# A nanobody against a bacterial blue copper domain protein

The target is a blue (type 1) copper domain-containing protein from bacteria.

Target sequence: MLNRFRAVFVFLVFCGGSLIAAEHEVGQKNKGFTVESLKIKVGDVVSFPNYDTFYHNVYSLSPTKIFDLGSYSQGKTQKVKFEKPGKITVQCAIHPEMKMTIDVQ

Starting nanobody, numbered sequentially along the chain: EVQLVESGGGLVQPGGSLRLSCAASGFTVSTKIMAWYRQAPGKGRELVAGISRFGVTGYADSVKGRFTISRDNAKNTLYLQMNSLRPEDTAVYYCAAVLILAYQDDDDNKYWGQGTLVTVSS

Modelled complex:
């Protein structure tokens, strides 16, 4: 009549993958992006170094993320964190032919 | 100081048209990405249309072919021509100027107007 109640607490451990945000590079060189298309995960960061001797811009009008990183000279880098899934077309406002696509999954 | 003042909202029947205006002060509209957003009751704010410094335009799929974003640099004014209006276009419409910011939340990287109400109803 003496009882031993042991509550077995079953802890459901979600063994999900690590949520480590990755950083990706998309350079600007020879009036082009060094990557034409890029697949990334939600939470990842993309850096856009300017490898040319003249100014570049990086912007997007895509509904997934609208942004403008301004214009910057050789050797400077700007970064964007992508927080929503979807496709983004990335462009340069100075050089209209410069385009690339980021697919955030 | 930056100010954005929307006008042109109102009540319109389905199939009708409205033109929204956004008078800007404190900056020149051609120096920033400009956008129209909308917020329907109980929903989040969504992009409707954007225009780049060089006049490149982008649209949400739900409004393509019906809405046109434009600007008049001499009047420092952004426009949204809305044609073939539908009840689902009912929302408060906001003018926005996109700031040059990295790592900011989308809501924190813009100057916003006060909004103008568009109601599409029989």
């Amino acid at each position: 009549m003496l009882n031993r109640f042991r509550a077995v607490f079953v802890f459901l451990v979600f063994c999900g993958g690590s949520l480590i945000a990755a950083e990706h590079e998309v350079g600007q060189k020879n009036k082009g992006f060094t990557v034409e298309s890029l697949k990334i995960k939600v939470g990842d960061v993309v850096s856009f170094p300017n490898y040319d001797t003249f100014y570049h811009n990086v912007y997007s009008l895509s509904p997934t993320k609208i942004f403008d990183l301004g214009s910057y000279s050789q050797g400077k880098t700007q970064k964007v964190k992508f927080e929503k899934p979807g496709k983004i077309t990335v462009q340069c406002a100075i050089h209209p032919e410069m385009k690339m696509t980021i697919d955030v999954q | 100081e930056v100010q954005l003042v929307e006008s042109g909202g109102g009540l319109v029947q389905p199939g009708g048209s409205l033109r929204l205006s956004c008078a800007a002060s404190g900056f020149t509209v051609s120096t920033k990405i400009m956008a129209w957003y909308r917020q329907a009751p109980g929903k989040g704010r969504e992009l409707v249309a954007g225009i780049s410094r060089f006049g490149v335009t982008g649209y949400a799929d739900s409004v393509k072919g019906r809405f046109t974003i434009s600007r008049d640099n001499a009047k420092n004014t952004l426009y949204l021509q809305m044609n073939s209006l539908r009840p689902e276009d009912t929302a408060v419409y906001y003018c926005a100027a996109v700031l040059i910011l990295a790592y900011q939340d989308d809501d924190d990287n813009k100057y916003w107007g006060q909004g103008t109400l568009v109601t599409v109803s029989s």

All structures and binding outcomes here are computed predictions, not measurements.

Candidate 1. If the binder's CDR2 takes the swap Arg53 to Tyr, binding is predicted to be poorer. The arginine has no stable partner here, while the tyrosine hydrogen-bonds to target Asp68 and touches Ala93. However, binder Ile100 leaves target Asp68, and binder Tyr103 leaves target Val45 and Lys81, losses that may outweigh the gain. The starting nanobody remains the working design.

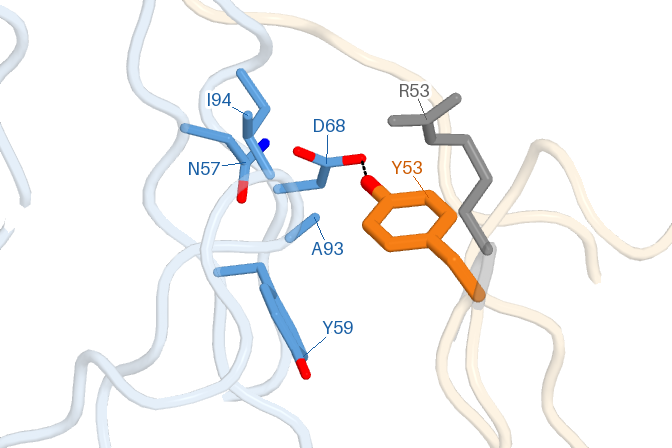
Arg53 to Tyr, with the old side chain gray, the new one orange, and target residues including Asp68 and Ala93 blue. Throughout, dashed lines are the polar contacts of just the one model drawn; the description keeps to bonds found in a majority of the models.

Candidate 2. Introducing Phe54 to Gly in CDR2 and Tyr103 to Phe in CDR3 is expected to raise binding. Position 54 gives up target Ala93, while the ring at 103 keeps target Lys79 and trades Val45 and Lys81 for Val80. Binder Ser52 also gains contact with target Leu61. Neither swap can be credited alone, and both enter the working design.

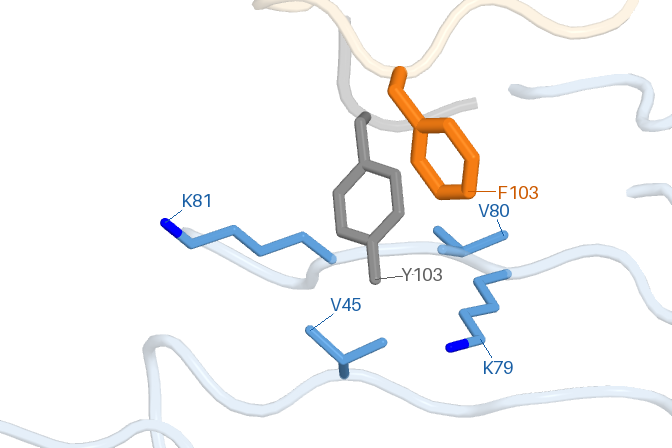
Tyr103 to Phe, beside target Val45, Lys79, Val80 and Lys81.

Candidate 3. Next to the working design, the Arg53 to Phe variant is predicted to bind worse. In this background, Arg53 forms a salt bridge with target Asp68. Phenylalanine rests against that aspartate and Ala93, and binder Ile100 reaches target Gly70, but the added packing apparently cannot replace the charge pair.

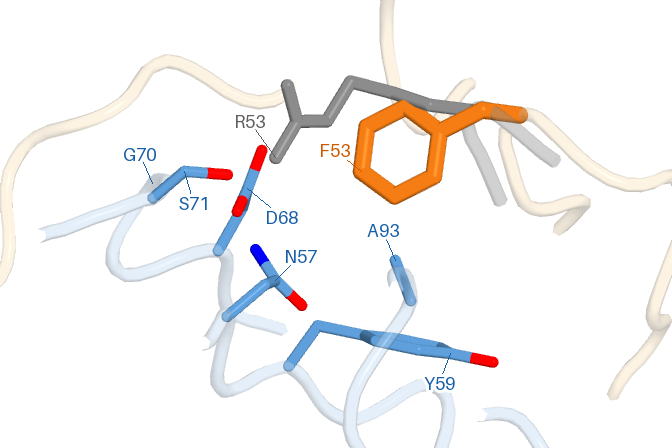
Arg53 to Phe, with target residues including Tyr59, Asp68 and Ala93.

Candidate 4. If Ser52 to Asp is made in CDR2, predicted binding is far poorer. Aspartate keeps the serine's contacts with target Tyr59 and Leu61 and adds a hydrogen bond to Tyr59, while binder Ile100 loses target Asp68. A charged group is costly to pull away from water, and against this largely nonpolar patch the new bond probably does not repay that cost.

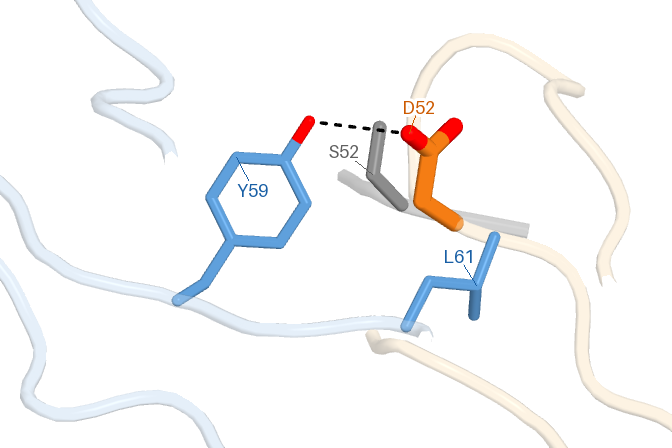
Ser52 to Asp, beside target Tyr59 and Leu61.

Candidate 5. Introducing Arg53 to Ser is expected to lower binding. The salt bridge to target Asp68 disappears, and the short serine finds no lasting partner. Since a small polar residue falls short just as a large ring does, the lost charge pair is a likelier explanation in this background than crowding.

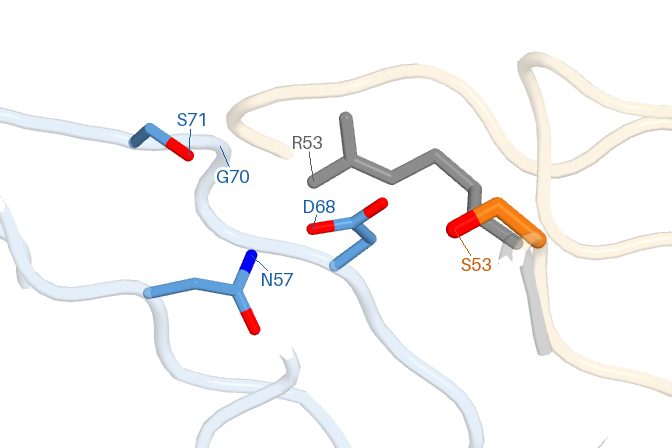
Arg53 to Ser, with target Asn57, Asp68, Gly70 and Ser71.

Candidate 6. Compared with the working design, the Gly50 to Ala variant is predicted to bind better. This CDR2 glycine only grazes target Leu61, whereas alanine sits against it. The added methyl group plausibly fills a small hydrophobic gap without bringing a polar group that needs a partner. Ala50 joins the working design.

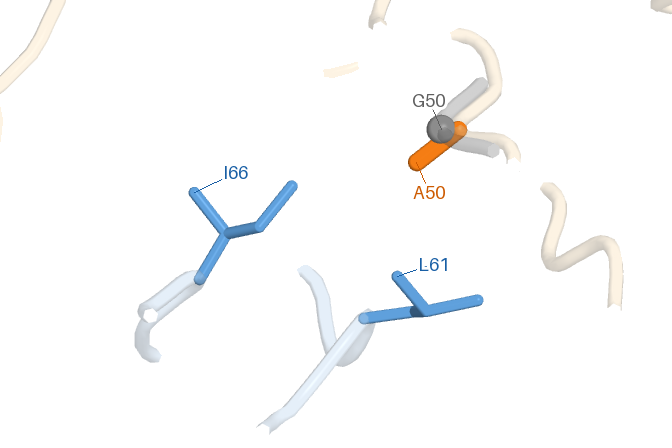
Gly50 to Ala, beside target Leu61 and Ile66.

Candidate 7. If Arg53 to Tyr is made in this updated design, modelled binding is poorer. Tyrosine hydrogen-bonds to target Asn57 and Asp68 and lies against Asp68 and Ala93. The arginine's salt bridge is lost, as is one between binder Asp106 and target Lys84. Neutral hydrogen bonds seem an inadequate exchange, and Arg53 stays.

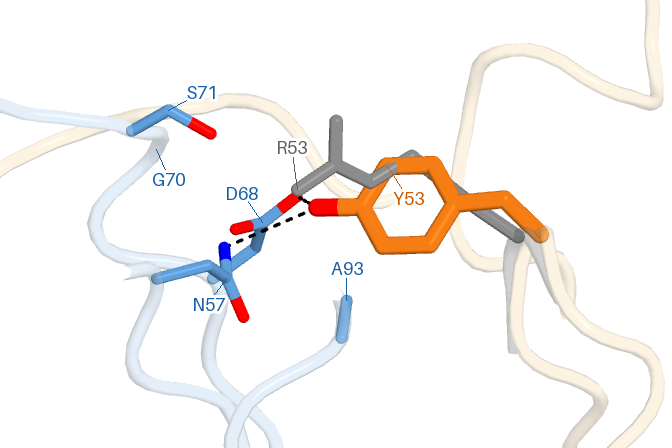
Arg53 to Tyr, with target residues including Asn57, Asp68 and Ala93.

Candidate 8. Introducing Asp105 to Tyr in CDR3 is predicted to raise binding. The aspartate has no consistent contact, but tyrosine lies against target Lys79 and Lys81, whose long hydrocarbon stems can support an aromatic ring. Binder Ala102 gains a backbone-to-backbone hydrogen bond with target Lys79, and binder Gln104 now touches target Phe67 and bonds to the backbone of Asp68. The loop appears better seated, although binder Asp106 loses its salt bridge to target Lys84. Tyr105 is carried forward.

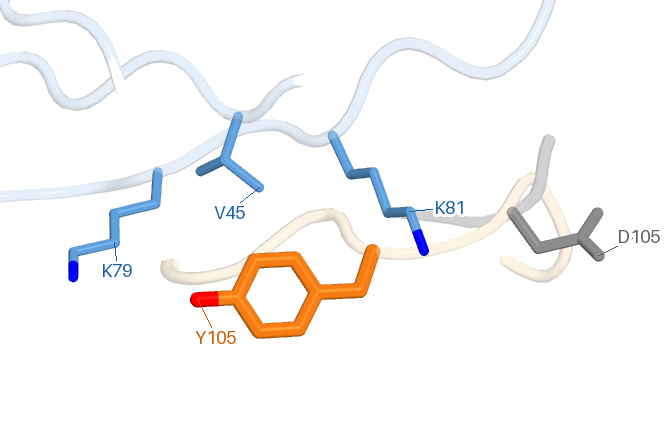
Asp105 to Tyr, with the old binder laid onto the new pose near target Val45, Lys79 and Lys81.

Candidate 9. Next to the working design, the Gln104 to Trp variant is expected to bind worse. Tryptophan preserves this CDR3 position's contacts with target Phe67, Leu69 and Val80, and its hydrogen bonds to the backbones of Asp68, Lys79 and Lys81. Elsewhere, binder Tyr105 leaves target Lys79, and binder Asn109 loses its bond to the backbone of target Ile66. The bulky ring may fit at its neighbours' expense.

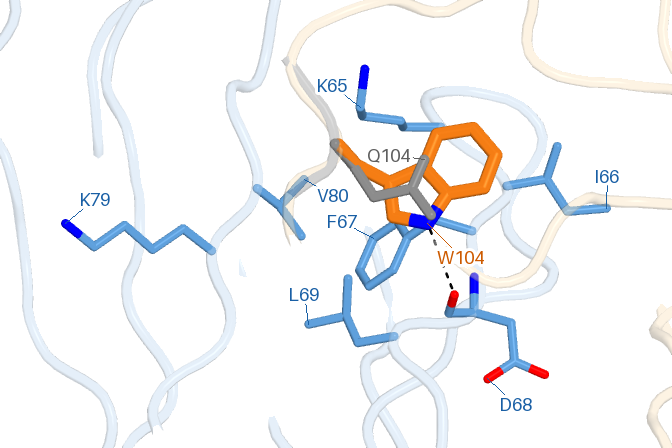
Gln104 to Trp, among target residues including Phe67, Leu69, Lys79 and Val80.

Candidate 10. If Asp106 to Glu is made in CDR3, predicted binding is comparable. Both residues hydrogen-bond to target Lys65 through their backbone, which may explain why lengthening the side chain by one carbon matters little. The working design keeps Asp106.

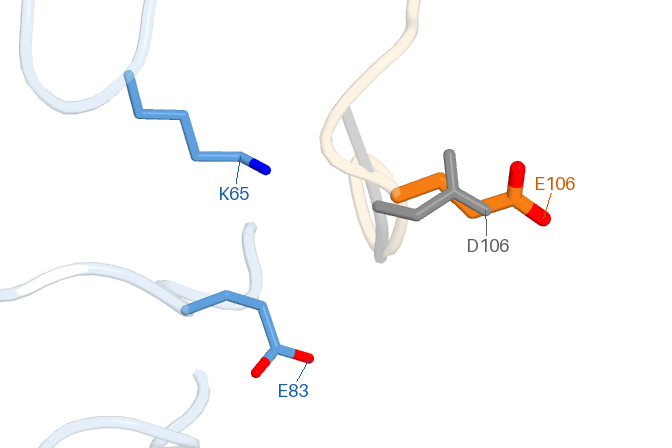
Asp106 to Glu, with target Lys65 and Glu83.

Candidate 11. Introducing Ile100 to Tyr in CDR3 is expected to lower binding. Isoleucine leans on target Asp68, and tyrosine keeps that contact while extending to Gly70. The contacts do not explain the decline, a reminder that touching more of the target need not improve a prediction.

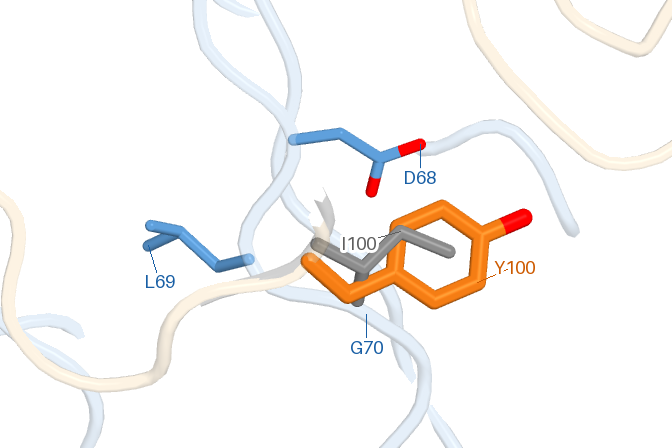
Ile100 to Tyr, beside target Asp68, Leu69 and Gly70.

Candidate 12. Against the working design, the Tyr105 to Asn variant is predicted to bind worse. Asparagine retains neither of the ring's contacts with target Lys79 and Lys81. Binder Gln104 gains a backbone hydrogen bond to target Lys65, but loses Phe67, Leu69 and its bond to Asp68. This near mirror image of candidate 8 suggests that the tyrosine also helps position its neighbour.

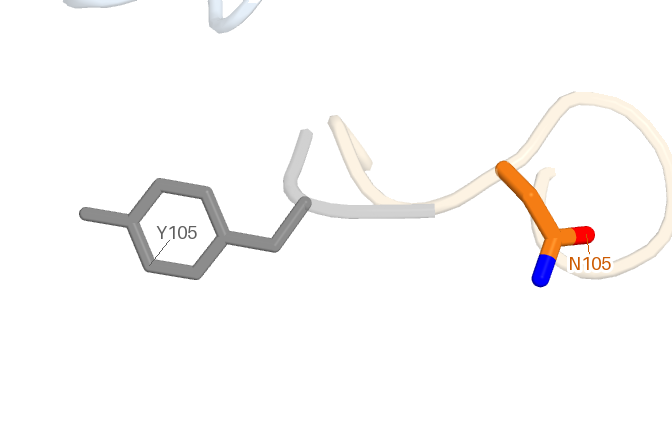
Tyr105 to Asn, with the old binder laid onto the new pose and no target residue near enough to draw.

Candidate 13. If Gln104 to Glu is made, binding is expected to be poorer. Of the glutamine's contacts, only the backbone bond with target Lys81 survives. Binder Ala102 loses its bond to target Lys79, and binder Tyr105 leaves both lysines. New contacts from binder Leu47, Ile100 and Leu101 to target Ile66, Gly70 and Leu69, respectively, do not compensate. Glutamate has nearly glutamine's shape, but its side chain is charged and cannot donate a hydrogen bond, which probably suits this hydrophobic spot poorly.

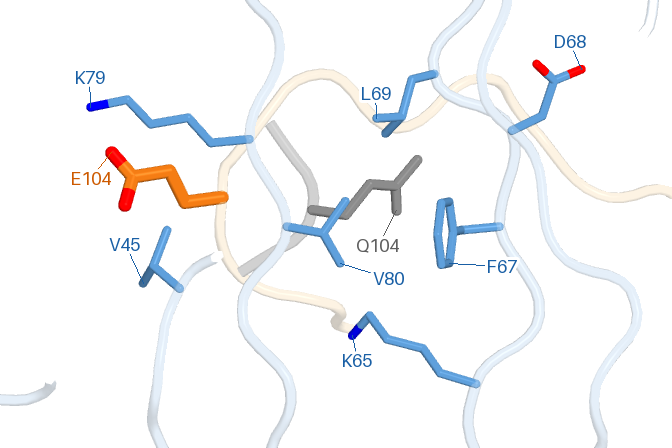
Gln104 to Glu, among target residues including Phe67, Asp68, Leu69 and Val80.

Candidate 14. Introducing Ala102 to Lys in CDR3 is predicted to leave binding about the same. The backbone bond with target Lys79 persists, and the longer side chain reaches target Gln78 without evident benefit. This position seems to contribute mainly through its backbone, and Ala102 stays.

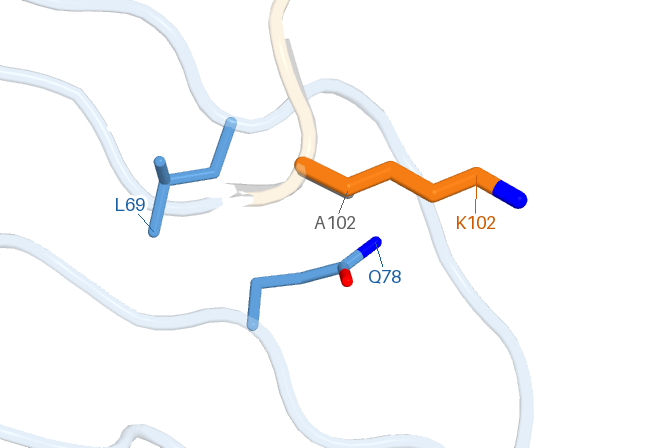
Ala102 to Lys, beside target Leu69 and Gln78.

Candidate 15. Next to the working design, the variant combining Ala50 to Gly and Ile100 to Pro is expected to bind worse. Position 50 returns to merely brushing target Leu61, while proline keeps the isoleucine's contact with target Asp68. Candidate 6 suggests that the missing methyl group contributes, but the proline's own effect cannot be separated out.

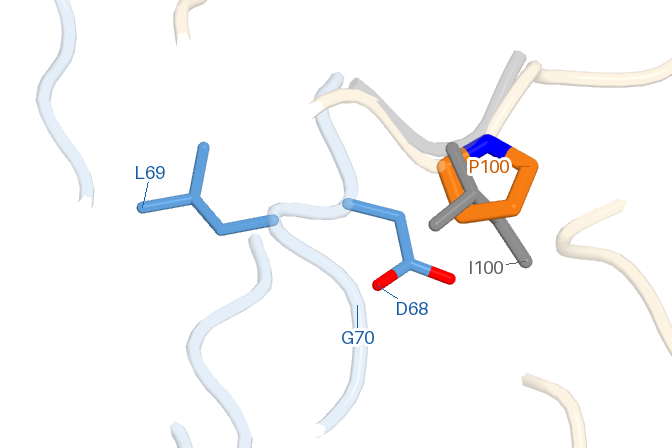
Ile100 to Pro, with target Asp68, Leu69 and Gly70.

Candidate 16. If Ile33 to Arg in CDR1 is made together with Ile100 to Leu, predicted binding is far poorer. Ile33 spans target Tyr59, Leu61, Ile66 and Asp68, whereas arginine keeps Tyr59 and forms a salt bridge with Asp68 but leaves the other two. Position 100 loses its hold on target Asp68, and the nanobody adopts a different pose. Placing a charge on a hydrophobic patch is a plausible cause, though neither swap is tested alone.

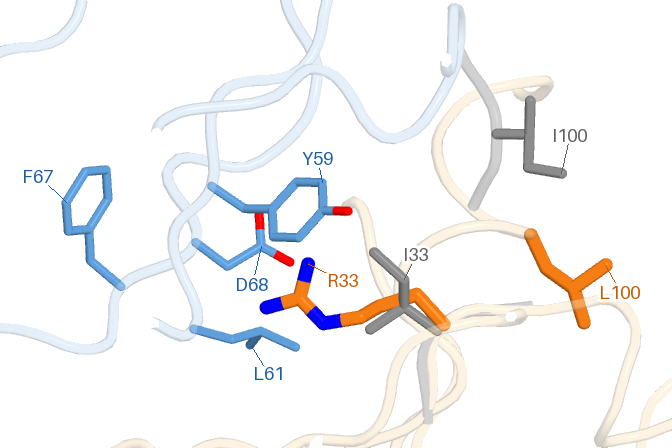
Ile33 to Arg and Ile100 to Leu, with the old binder laid onto the new pose near target Tyr59, Leu61, Phe67 and Asp68.

The best design overall is candidate 8, which carries Gly50 to Ala, Phe54 to Gly, Tyr103 to Phe and Asp105 to Tyr. It is predicted to bind far better than the starting nanobody, and its interface is modelled with confidence.

Final sequence: EVQLVESGGGLVQPGGSLRLSCAASGFTVSTKIMAWYRQAPGKGRELVAAISRGGVTGYADSVKGRFTISRDNAKNTLYLQMNSLRPEDTAVYYCAAVLILAFQYDDDNKYWGQGTLVTVSS

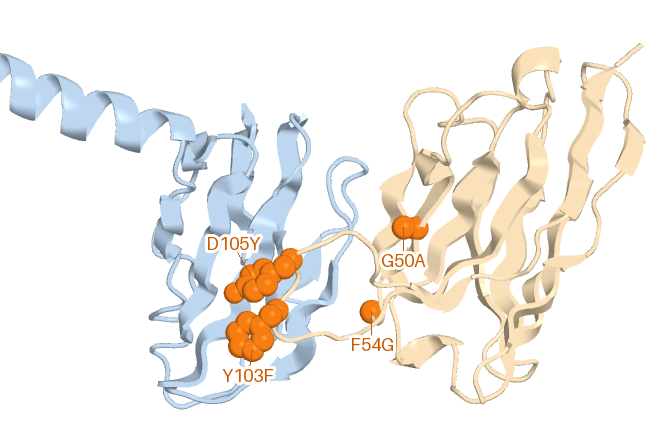
The whole final complex, with the target pale blue, the binder pale orange, and side chains that differ from the start as orange spheres.

Against this target, the predictions favor compact, uncharged side chains over the patch formed by its Tyr59, Leu61, Ile66 and Phe67. Binder Ile33, Ala50, Ser52 and Val98 cover this surface, with alanine preferred to glycine at 50. Beside the patch, they favor meeting target Asp68 with a positive Arg53 and a branched, nonpolar Ile100.

Further along CDR3, they favor a loop that hydrogen-bonds to the target's strands through the backbones of binder residues 101, 102 and 104, supported by a neutral amide at 104 and an aromatic ring at 105 against target Lys79 and Lys81. Binder Asp107 adds salt bridges to target Lys65 and Lys84. Binder positions 102 and 106 tolerate the swaps tried, while Gly54 and Phe103 are supported only as a pair.

The predictions argue against negative charge at binder positions 52 and 104, large rings at 100 and 104, small polar residues at 105, and giving up Arg53. Above all, they favor swaps that leave the rest of the interface well seated, since a new local contact often comes with losses elsewhere.